Target: YbjN domain-containing protein, from Bacteria (the sequence may be one domain of it).

Target sequence: MPYAWDGIGKSPLTLVREELSNRYIQAREIDAHFLNYTIFVDVDENEQDLTTGVLYSNNSLFFMVDLQIECPDDLEILANVAEISYNLYLREEPFYGRILVNEGSTYYQLCHILGPSGILDPTMVSYLLDLVQKEVLEIIDVRYSQELS

Starting design, a minibinder: MSPKELKDYYLDLFRRAKSPQEFFEIYVIFQRELFRKLKDNYRYLKENGLNAEEYKRAALEFIKKAEDKIYEIFDEKFVKNQ

This is the structural model for those sequences.
């Protein structure tokens, strides 16, 4: 049990929910450790609604974006997404992207490992939401470019 | 280095990781290297008219099995020992 999130402040998941609310984004709370919301993407008139789960577990905050790539589907796309995740790693920030294949779907997961206190700065929440959006847009742009070439 | 040799090398690194942060750093590097190699092999087979689709199916299964093992190691090191 993440003891630290019960300290002075709100739980990490509550902070995420509040920032989503501040952005007028509807979130569905599944339980105390998991919610989901939708990332809306429009690249060259190709609109997609990507279900995004947010899980707080093991002193880490996970954003899991359903890329709507049927699994198993495309090694070229997987390799390109892995390059995007590697470029994030090169920025030397405590955020780690990876590709997960689960139950016939491919997800992009962005992980932020919290410090020992388990306290999440509201400014960091805003940054994380922006980062997830940016990474997802880059992934979708790669996918669209692959389909055209 | 083959995909199996690459996986075996990185499994040793995962087992030696001292923190979740180090573990995920290793994971990002591994996934990049593995996916590049699998993609390059697939592309070679496809461009030479060989059975690239069978290779793709095997590669995706290999990825899933590797992810299962890596997750198992993570759980043993950082979840079950809390």
């Amino acid at each position: 049990m993440p003891y630290a999130w019960d300290g002075i402040g709100k739980s990490p998941l509550t902070l995420v929910r509040e920032e989503l609310s501040n952005r007028y984004i509807q979130a569905r709370e599944i339980d105390a450790h998991f919610l989901n919301y939708t990332i809306f993407v429009d690249v060259d008139e190709n609109e997609q609604d990507l279900t995004t789960g947010v899980l707080y577990s093991n002193n880490s905050l996970f954003f899991m974006v359903d890329l709507q790539i049927e699994c198993p589907d495309d090694l070229e796309i997987l390799a390109n997404v892995a390059e995007i995740s590697y470029n994030l790693y090169l920025r030397e920030e405590p955020f780690y992207g990876r590709i997960l294949v689960n139950e016939g779907s491919t997800y992009y997961q962005l992980c932020h490992i919290l410090g020992p206190s388990g306290i999440l700065d509201p400014t960091m929440v805003s940054y994380l939401l922006d980062l997830v959006q940016k990474e997802v847009l880059e992934i979708i742009d790669v996918r669209y470019s692959q389909e055209l070439s | 280095m083959s995909p199996k040799e690459l996986k075996d090398y990185y499994l040793d690194l995962f087992r030696r990781a001292k923190s979740p942060q180090e573990f995920f750093e290793i994971y990002v590097i591994f996934q990049r290297e593995l996916f590049r190699k699998l993609k390059d092999n697939y592309r070679y087979l496809k461009e030479n008219g060989l059975n690239a689709e069978e290779y793709k199916r095997a590669a995706l299964e290999f990825i899933k099995k590797a992810e299962d093992k890596i997750y198992e190691i993570f759980d043993e090191k950082f979840v079950k020992n809390q």

Nothing here was tested at the bench: the structures, and every effect on binding, are a model's predictions.

## E67→D

The first design carried a single replacement, E67→D, in helix 3 of the binder. In the starting design, the E67 side chain made an H-bond to the backbone of V101, in a target strand. The calculation strongly disfavored the change, so the starting design remained the best. D67 made only slight contact with target I99, and the H-bond to V101 was gone. Aspartate has the same charge but a shorter side chain, which probably could not reach as far.

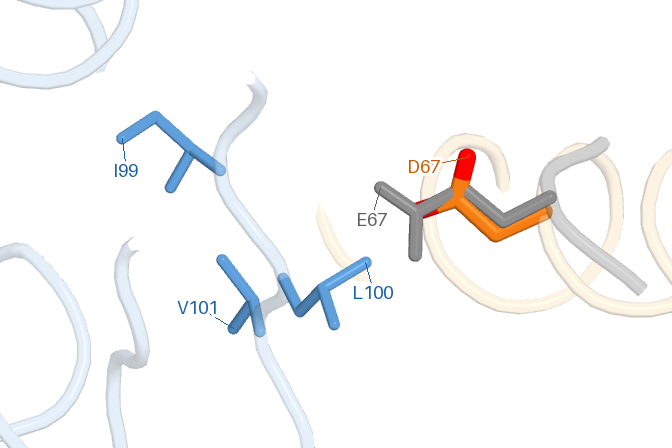
Close-up of E67→D near target I99, L100 and V101, with the old side chain in gray, the new one in orange and the target's residues in blue. Here and below, any dashes link polar atoms that lie close in one sampled model; only those that persist from model to model count as bonds in the text.

## F35→Y

This design replaced F35, in the middle of binder helix 2. The phenylalanine packed against target L78, A79, A82 and I99, a nonpolar patch formed by a helix and a strand. With tyrosine, the modelled interface deteriorated greatly, and the replacement was dropped. The model could not settle on a position for Y35 against the target. A likely reason is that tyrosine's added hydroxyl is polar, while the residues around it are not.

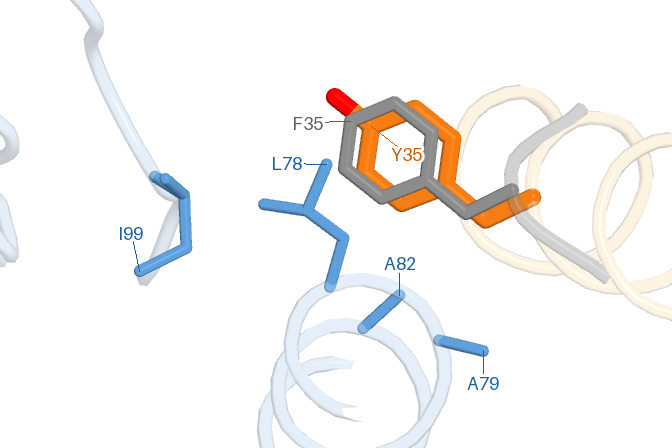
Close-up of F35→Y with target L78, A79, A82 and I99.

## F24→N/Q31→S

Two helix 2 residues were replaced together. F24 packed on target F62, Y96, R98 and C111; Q31 packed on R98 and I99 and made an H-bond to the backbone of I99. The double replacement was expected to be a weaker binder, by a plain margin, and was not kept. N24 held on to Y96 alone, S31 only grazed A82, and F35 lost its contact with I99. Both new side chains are smaller, which may explain the lost contacts, but the two effects cannot be separated.

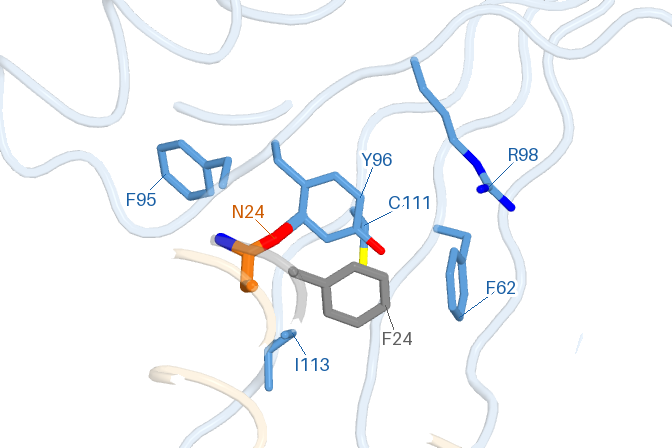
Close-up of F24→N with target F62, F95, Y96, R98, C111 and I113.

## Q21→K/Y27→V

Both replacements were again in helix 2. Q21 packed on target Y96 and I113 and made an H-bond to Y96, while Y27 packed on target R98. The pair was predicted to bind much more weakly, and the best design so far stayed unchanged. Neither K21 nor V27 could be placed reliably. Valine is smaller than tyrosine and lacks its aromatic ring, so it probably offered R98 less to pack on; the part played by K21 is unclear.

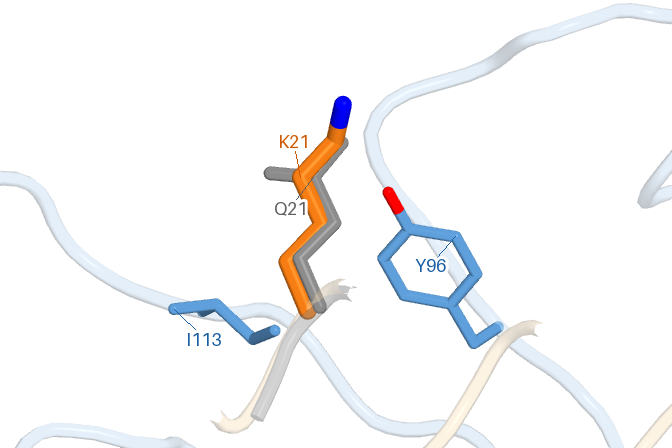
Close-up of Q21→K with target Y96 and I113.

## Y42→V/R43→E

These neighbors lie toward the end of helix 2. Y42 packed on target L75, and R43 formed a salt bridge with target E76. The modelled interface improved plainly, and both replacements were carried forward. The local contacts do not explain this: V42 touched L75 only lightly, and E43 placed a negative charge near the negative E76. Elsewhere, V28 gained packing on target Y96, and E67 on L100 and V101, while K56 lost its packing on L75. Which replacement helped is unknown.

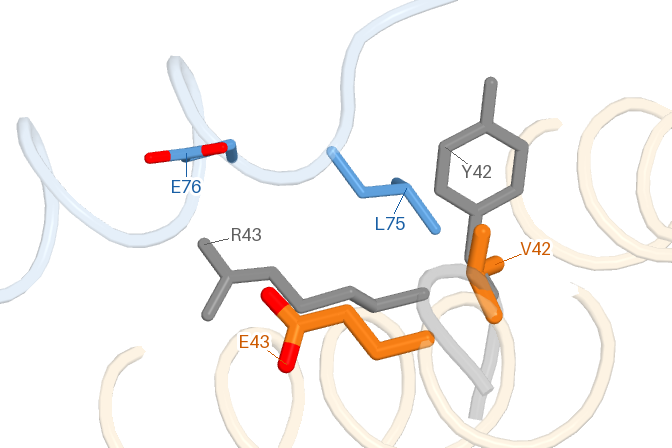
Close-up of Y42→V/R43→E with target L75 and E76.

## F35→H/E67→G

This design returned to two positions already tried. F35 still packed on target L78, A79, A82 and I99; E67 packed on L100 and V101 and kept its H-bond to the backbone of V101. Predicted binding was far weaker, and neither replacement was kept. No dependable position emerged for H35 or G67. Histidine is more polar than phenylalanine, and glycine has no side chain with which to replace glutamate's H-bond, so either change could have contributed.

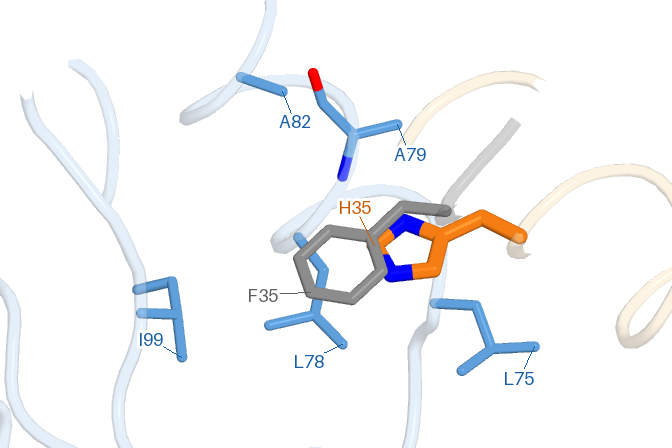
Close-up of F35→H with target L75, L78, A79, A82 and I99.

## L60→K

L60, in binder helix 3, packed on target P72, in a loop. Its replacement by lysine was favored by the calculation, by a plain margin, and K60 joined V42 and E43 in the best design so far. K60 packed on both C71 and P72, and V28 gained packing on target S85. Lysine probably suits this spot because its long carbon chain can still pack while its charged end stays in water.

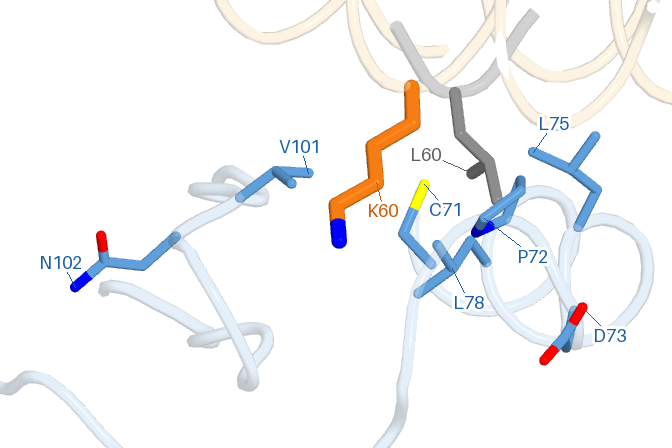
Close-up of L60→K with target C71, P72, D73, L75, L78, V101 and N102.

## Y27→Q/F35→Y

Y27 packed on target R98, and F35 now reached L75 as well as L78, A79, A82 and I99. Replacing both gave a design expected to be a plainly weaker binder, and it was set aside. Q27 kept its packing on R98 and added an H-bond to it, yet Y35 lost L75 and A82. Contacts from K60 to C71 and from E67 to L100 and V101 also disappeared. Tyrosine's polar hydroxyl again seems a poor match for the nonpolar patch, though the pair does not isolate it.

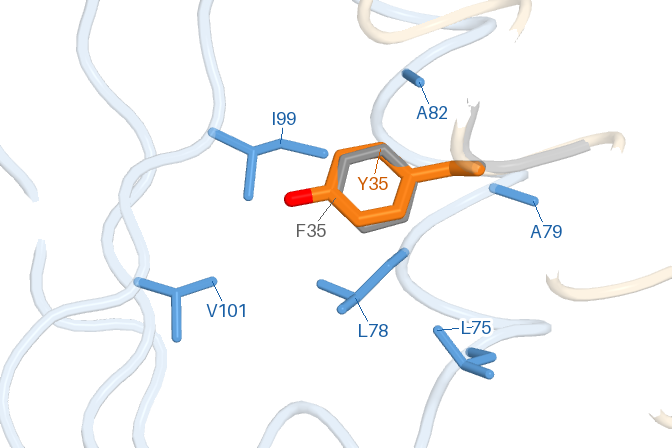
Close-up of F35→Y with target L75, L78, A79, A82, I99 and V101.

## F24→L/F35→I

Here both helix 2 phenylalanines gave way to aliphatic residues. F24 packed on target F62, Y96, R98, C111 and I113; F35 packed on L75, L78, A79, A82 and I99. The modelled interface deteriorated severely, and both phenylalanines stayed. Neither L24 nor I35 found a reliable position. Both replacements are nonpolar, so polarity is not the problem; the loss of aromatic rings and of bulk is a more likely one.

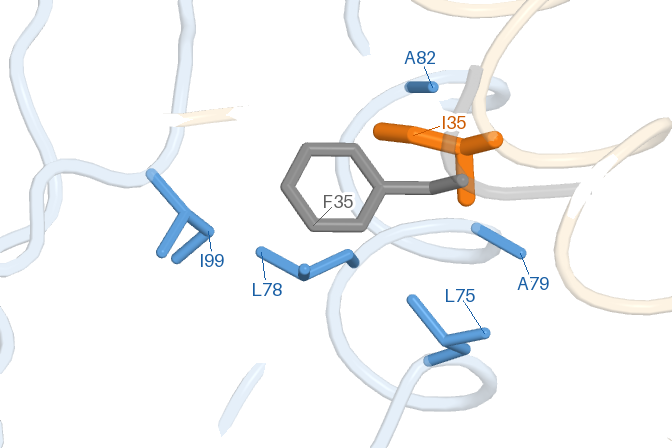
Close-up of F35→I with target L75, L78, A79, A82 and I99.

## I63→V/F74→I

Both positions are in helix 3. I63 packed on target V101, while F74 made only slight contact with target N58. The pair was strongly disfavored by the calculation and was not adopted. Neither new residue held a lasting contact with the target, and E67 lost its H-bond to the backbone of V101. Valine is slightly smaller than isoleucine, which may have cost the packing on V101, but the contacts do not fully explain so large a drop.

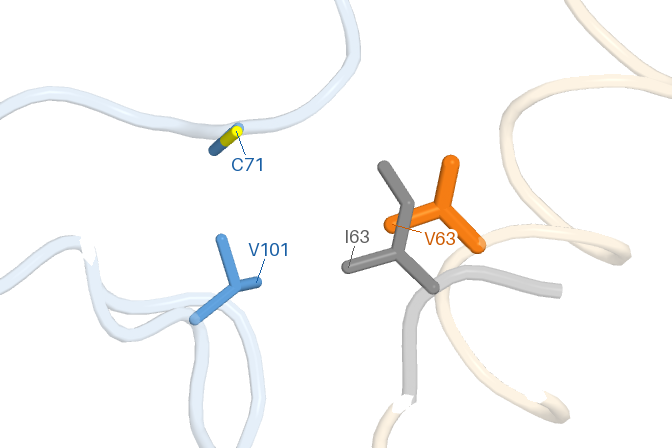
Close-up of I63→V with target C71 and V101.

## P20→I/K39→M

P20, at the start of helix 2, lightly touched target I113, and K39 packed on target E76 and A79. With both replaced, the design was predicted to bind much more weakly, and the best design so far was retained. I20 made light contact with N58, S60 and I113, and M39 packed on the same two residues as K39 had. Methionine has no charge to set against the negative E76, which may account for part of the loss.

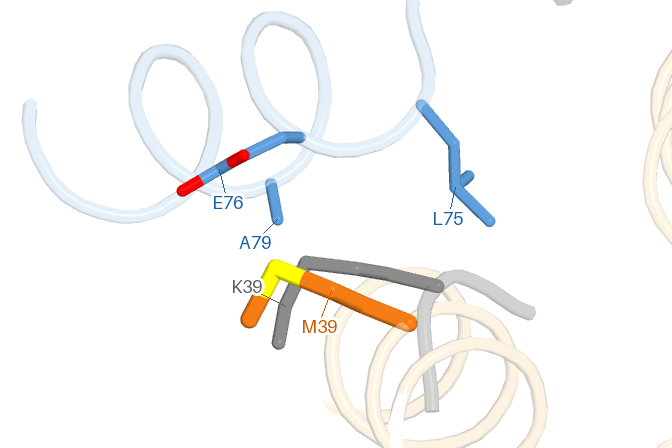
Close-up of K39→M with target L75, E76 and A79.

## R32→Y

R32, in helix 2, packed on target E83 and Y86 and formed a salt bridge with E83. Replacing it with tyrosine gave far weaker predicted binding, so the arginine stayed. Y32 still packed on E83 and Y86, but its salt bridge was gone, as was the one between R36 and E83. Because the packing survived, the missing positive charge is the likeliest reason.

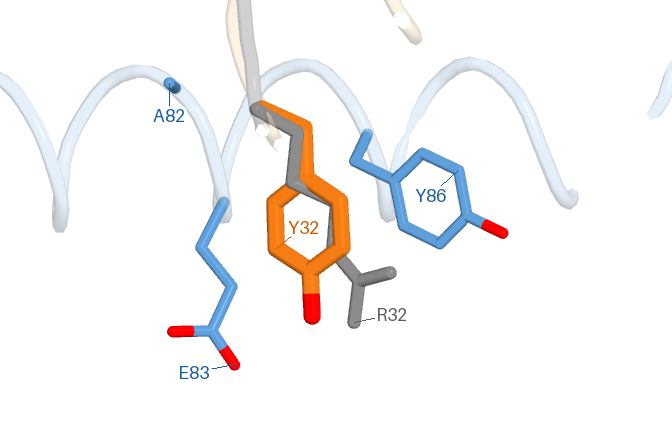
Close-up of R32→Y with target A82, E83 and Y86.

## F24→R/K64→L

F24 packed on target F62, Y96, R98, C111 and I113, and K64, in helix 3, packed on target V101. Replaced together, they gave a design expected to be a much weaker binder, and neither change was carried forward. The model found no settled position for R24 or L64. Arginine would have brought a positive charge close to the target's own R98, a probable source of repulsion.

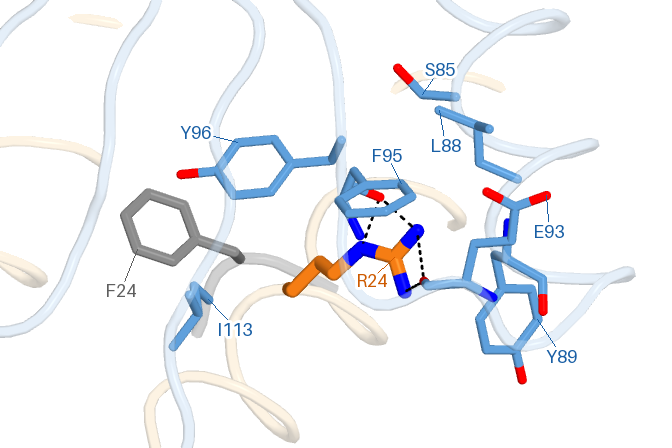
Close-up of F24→R with target S85, L88, Y89, E93, F95, Y96 and I113.

## F24→T/R32→K

This design changed F24, with the same broad packing as before, and R32, with its packing on E83 and Y86 and its salt bridge to E83. The calculation disfavored the pair by a wide margin, and the best design so far was unaltered. T24 and K32 both lacked a reliable position. Threonine is much smaller than phenylalanine and probably left the space around F24 poorly filled; why K32, which keeps the positive charge, was not placed is unclear.

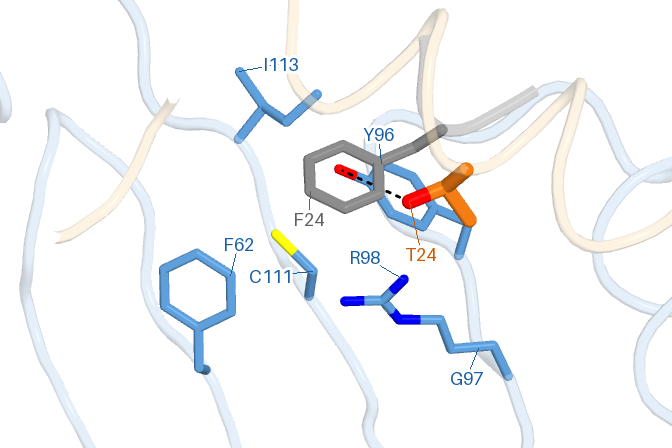
Close-up of F24→T with target F62, Y96, G97, R98, C111 and I113.

## Q21→I/L38→I

Q21 packed on target Y96 and made an H-bond to it, while L38 lightly touched target L75. Once both were isoleucine, the modelled interface deteriorated greatly, and the originals were kept. Neither new residue could be placed with confidence. Isoleucine's side chain cannot form an H-bond, so the loss of that link to Y96 is a plausible cause, though L38→I may also have mattered.

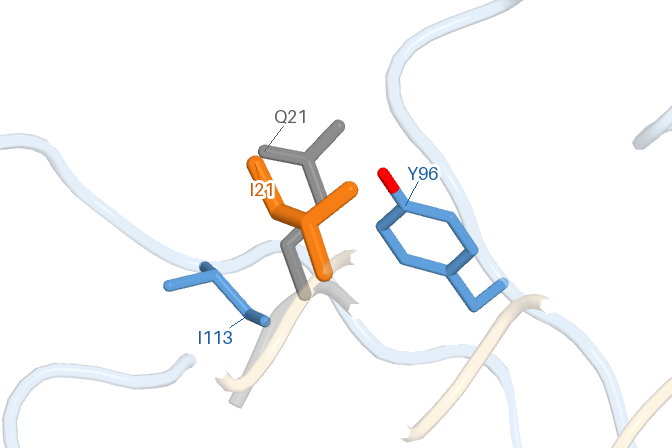
Close-up of Q21→I with target Y96 and I113.

## F24→E/E67→D

F24 still packed on target F62, Y96, R98, C111 and I113. E67 packed on L100 and V101 and made its H-bond to the backbone of V101. Together, the replacements were predicted to bind plainly more tightly, and both were carried forward. E24 packed on Y96 and formed a salt bridge with R98, while D67 had no lasting contact with the target. Y71 gained an H-bond to R98. The attraction between E24 and R98 is the likeliest benefit, but F24→E was never tried alone.

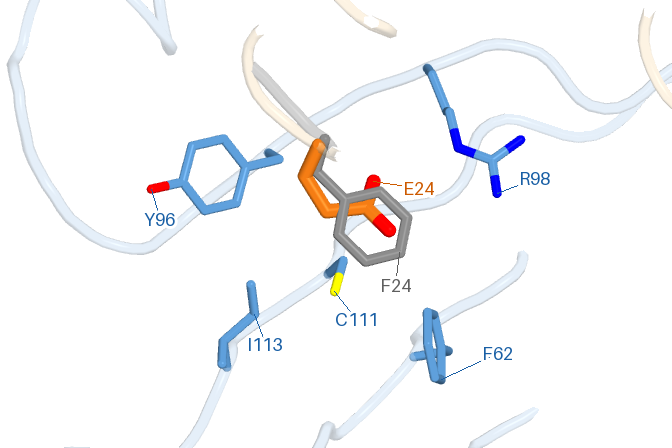
Close-up of F24→E with target F62, Y96, R98, C111 and I113.

## Y71→W

Y71, near the end of helix 3, made the newly gained H-bond to target R98. Its replacement by tryptophan gave plainly weaker predicted binding, and the tyrosine stayed. W71 packed on R98 but did not make the H-bond. Since an aromatic ring was still present, the lost H-bond is the likelier reason.

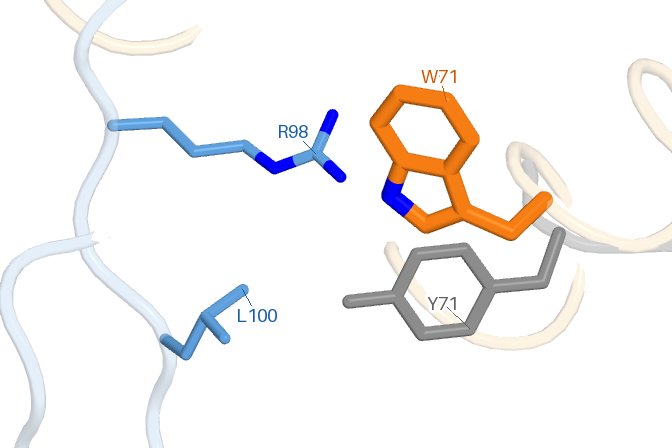
Close-up of Y71→W with target R98 and L100.

## L38→Y/K60→I

L38 packed on target L75. K60 packed on target C71, P72 and V101 and made an H-bond to the backbone of C71. The double replacement was expected to be a far weaker binder and was rejected. Y38 still packed on L75, but I60 kept only P72, and the H-bond from Y71 to R98 was lost. Isoleucine cannot replace lysine's H-bond, which probably contributed.

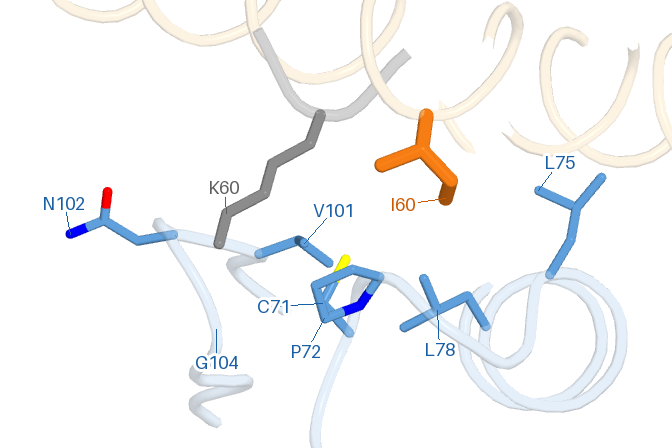
Close-up of K60→I with target C71, P72, L75, L78, V101, N102 and G104.

## The final design

The overall best was therefore the design carrying F24→E, Y42→V, R43→E, L60→K and E67→D. It was predicted to bind far more tightly than the starting design.

Final design: MSPKELKDYYLDLFRRAKSPQEFEEIYVIFQRELFRKLKDNVEYLKENGLNAEEYKRAAKEFIKKADDKIYEIFDEKFVKNQ

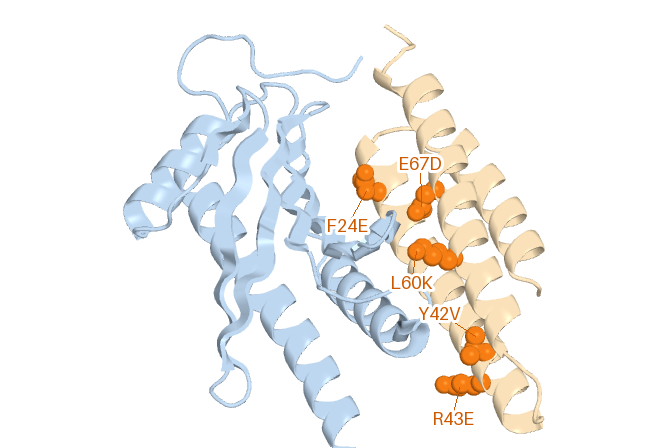
The whole final complex, with the target in pale blue, the binder in pale orange and the side chains that differ from the start shown as orange spheres.

## What this target wants from a binder

The predictions favor a binder whose helix 2 carries most of the interface, with helix 3 supporting it.

At position 35, the patch formed by target L75, L78, A79, A82 and I99 calls for phenylalanine. Tyrosine alone was strongly disfavored, and histidine and isoleucine fared badly within pairs. Polar groups and smaller aliphatic side chains are best avoided there.

At position 32, arginine is favored opposite target E83. Tyrosine kept the packing but not the charge, and fared much worse; lysine was tried only in a losing pair, so charge alone may not be enough.

Position 24, near target R98, accepted phenylalanine, but the best design has glutamate there. Asparagine, leucine, arginine and threonine all appeared in losing pairs. A negative charge looks favorable and a positive one risky, although no replacement here was tested alone.

Glutamine at 21, beside target Y96, is best kept, as is tyrosine at 71, whose H-bond to target R98 tryptophan did not reproduce. At position 60, lysine was favored over leucine, and isoleucine did poorly in a pair; a long side chain with a charged end seems to suit the loop around target C71 and P72.

Other lessons are less certain. E67→D was strongly disfavored in the starting design, yet it was part of a later improvement, so its effect may depend on its surroundings. The gain from Y42→V/R43→E came despite a negative charge near target E76, and is not a reason to seek such contacts. Lysine at 39, isoleucine at 63 and glutamine at 31 are sensible to keep, but their replacements were tried only in pairs.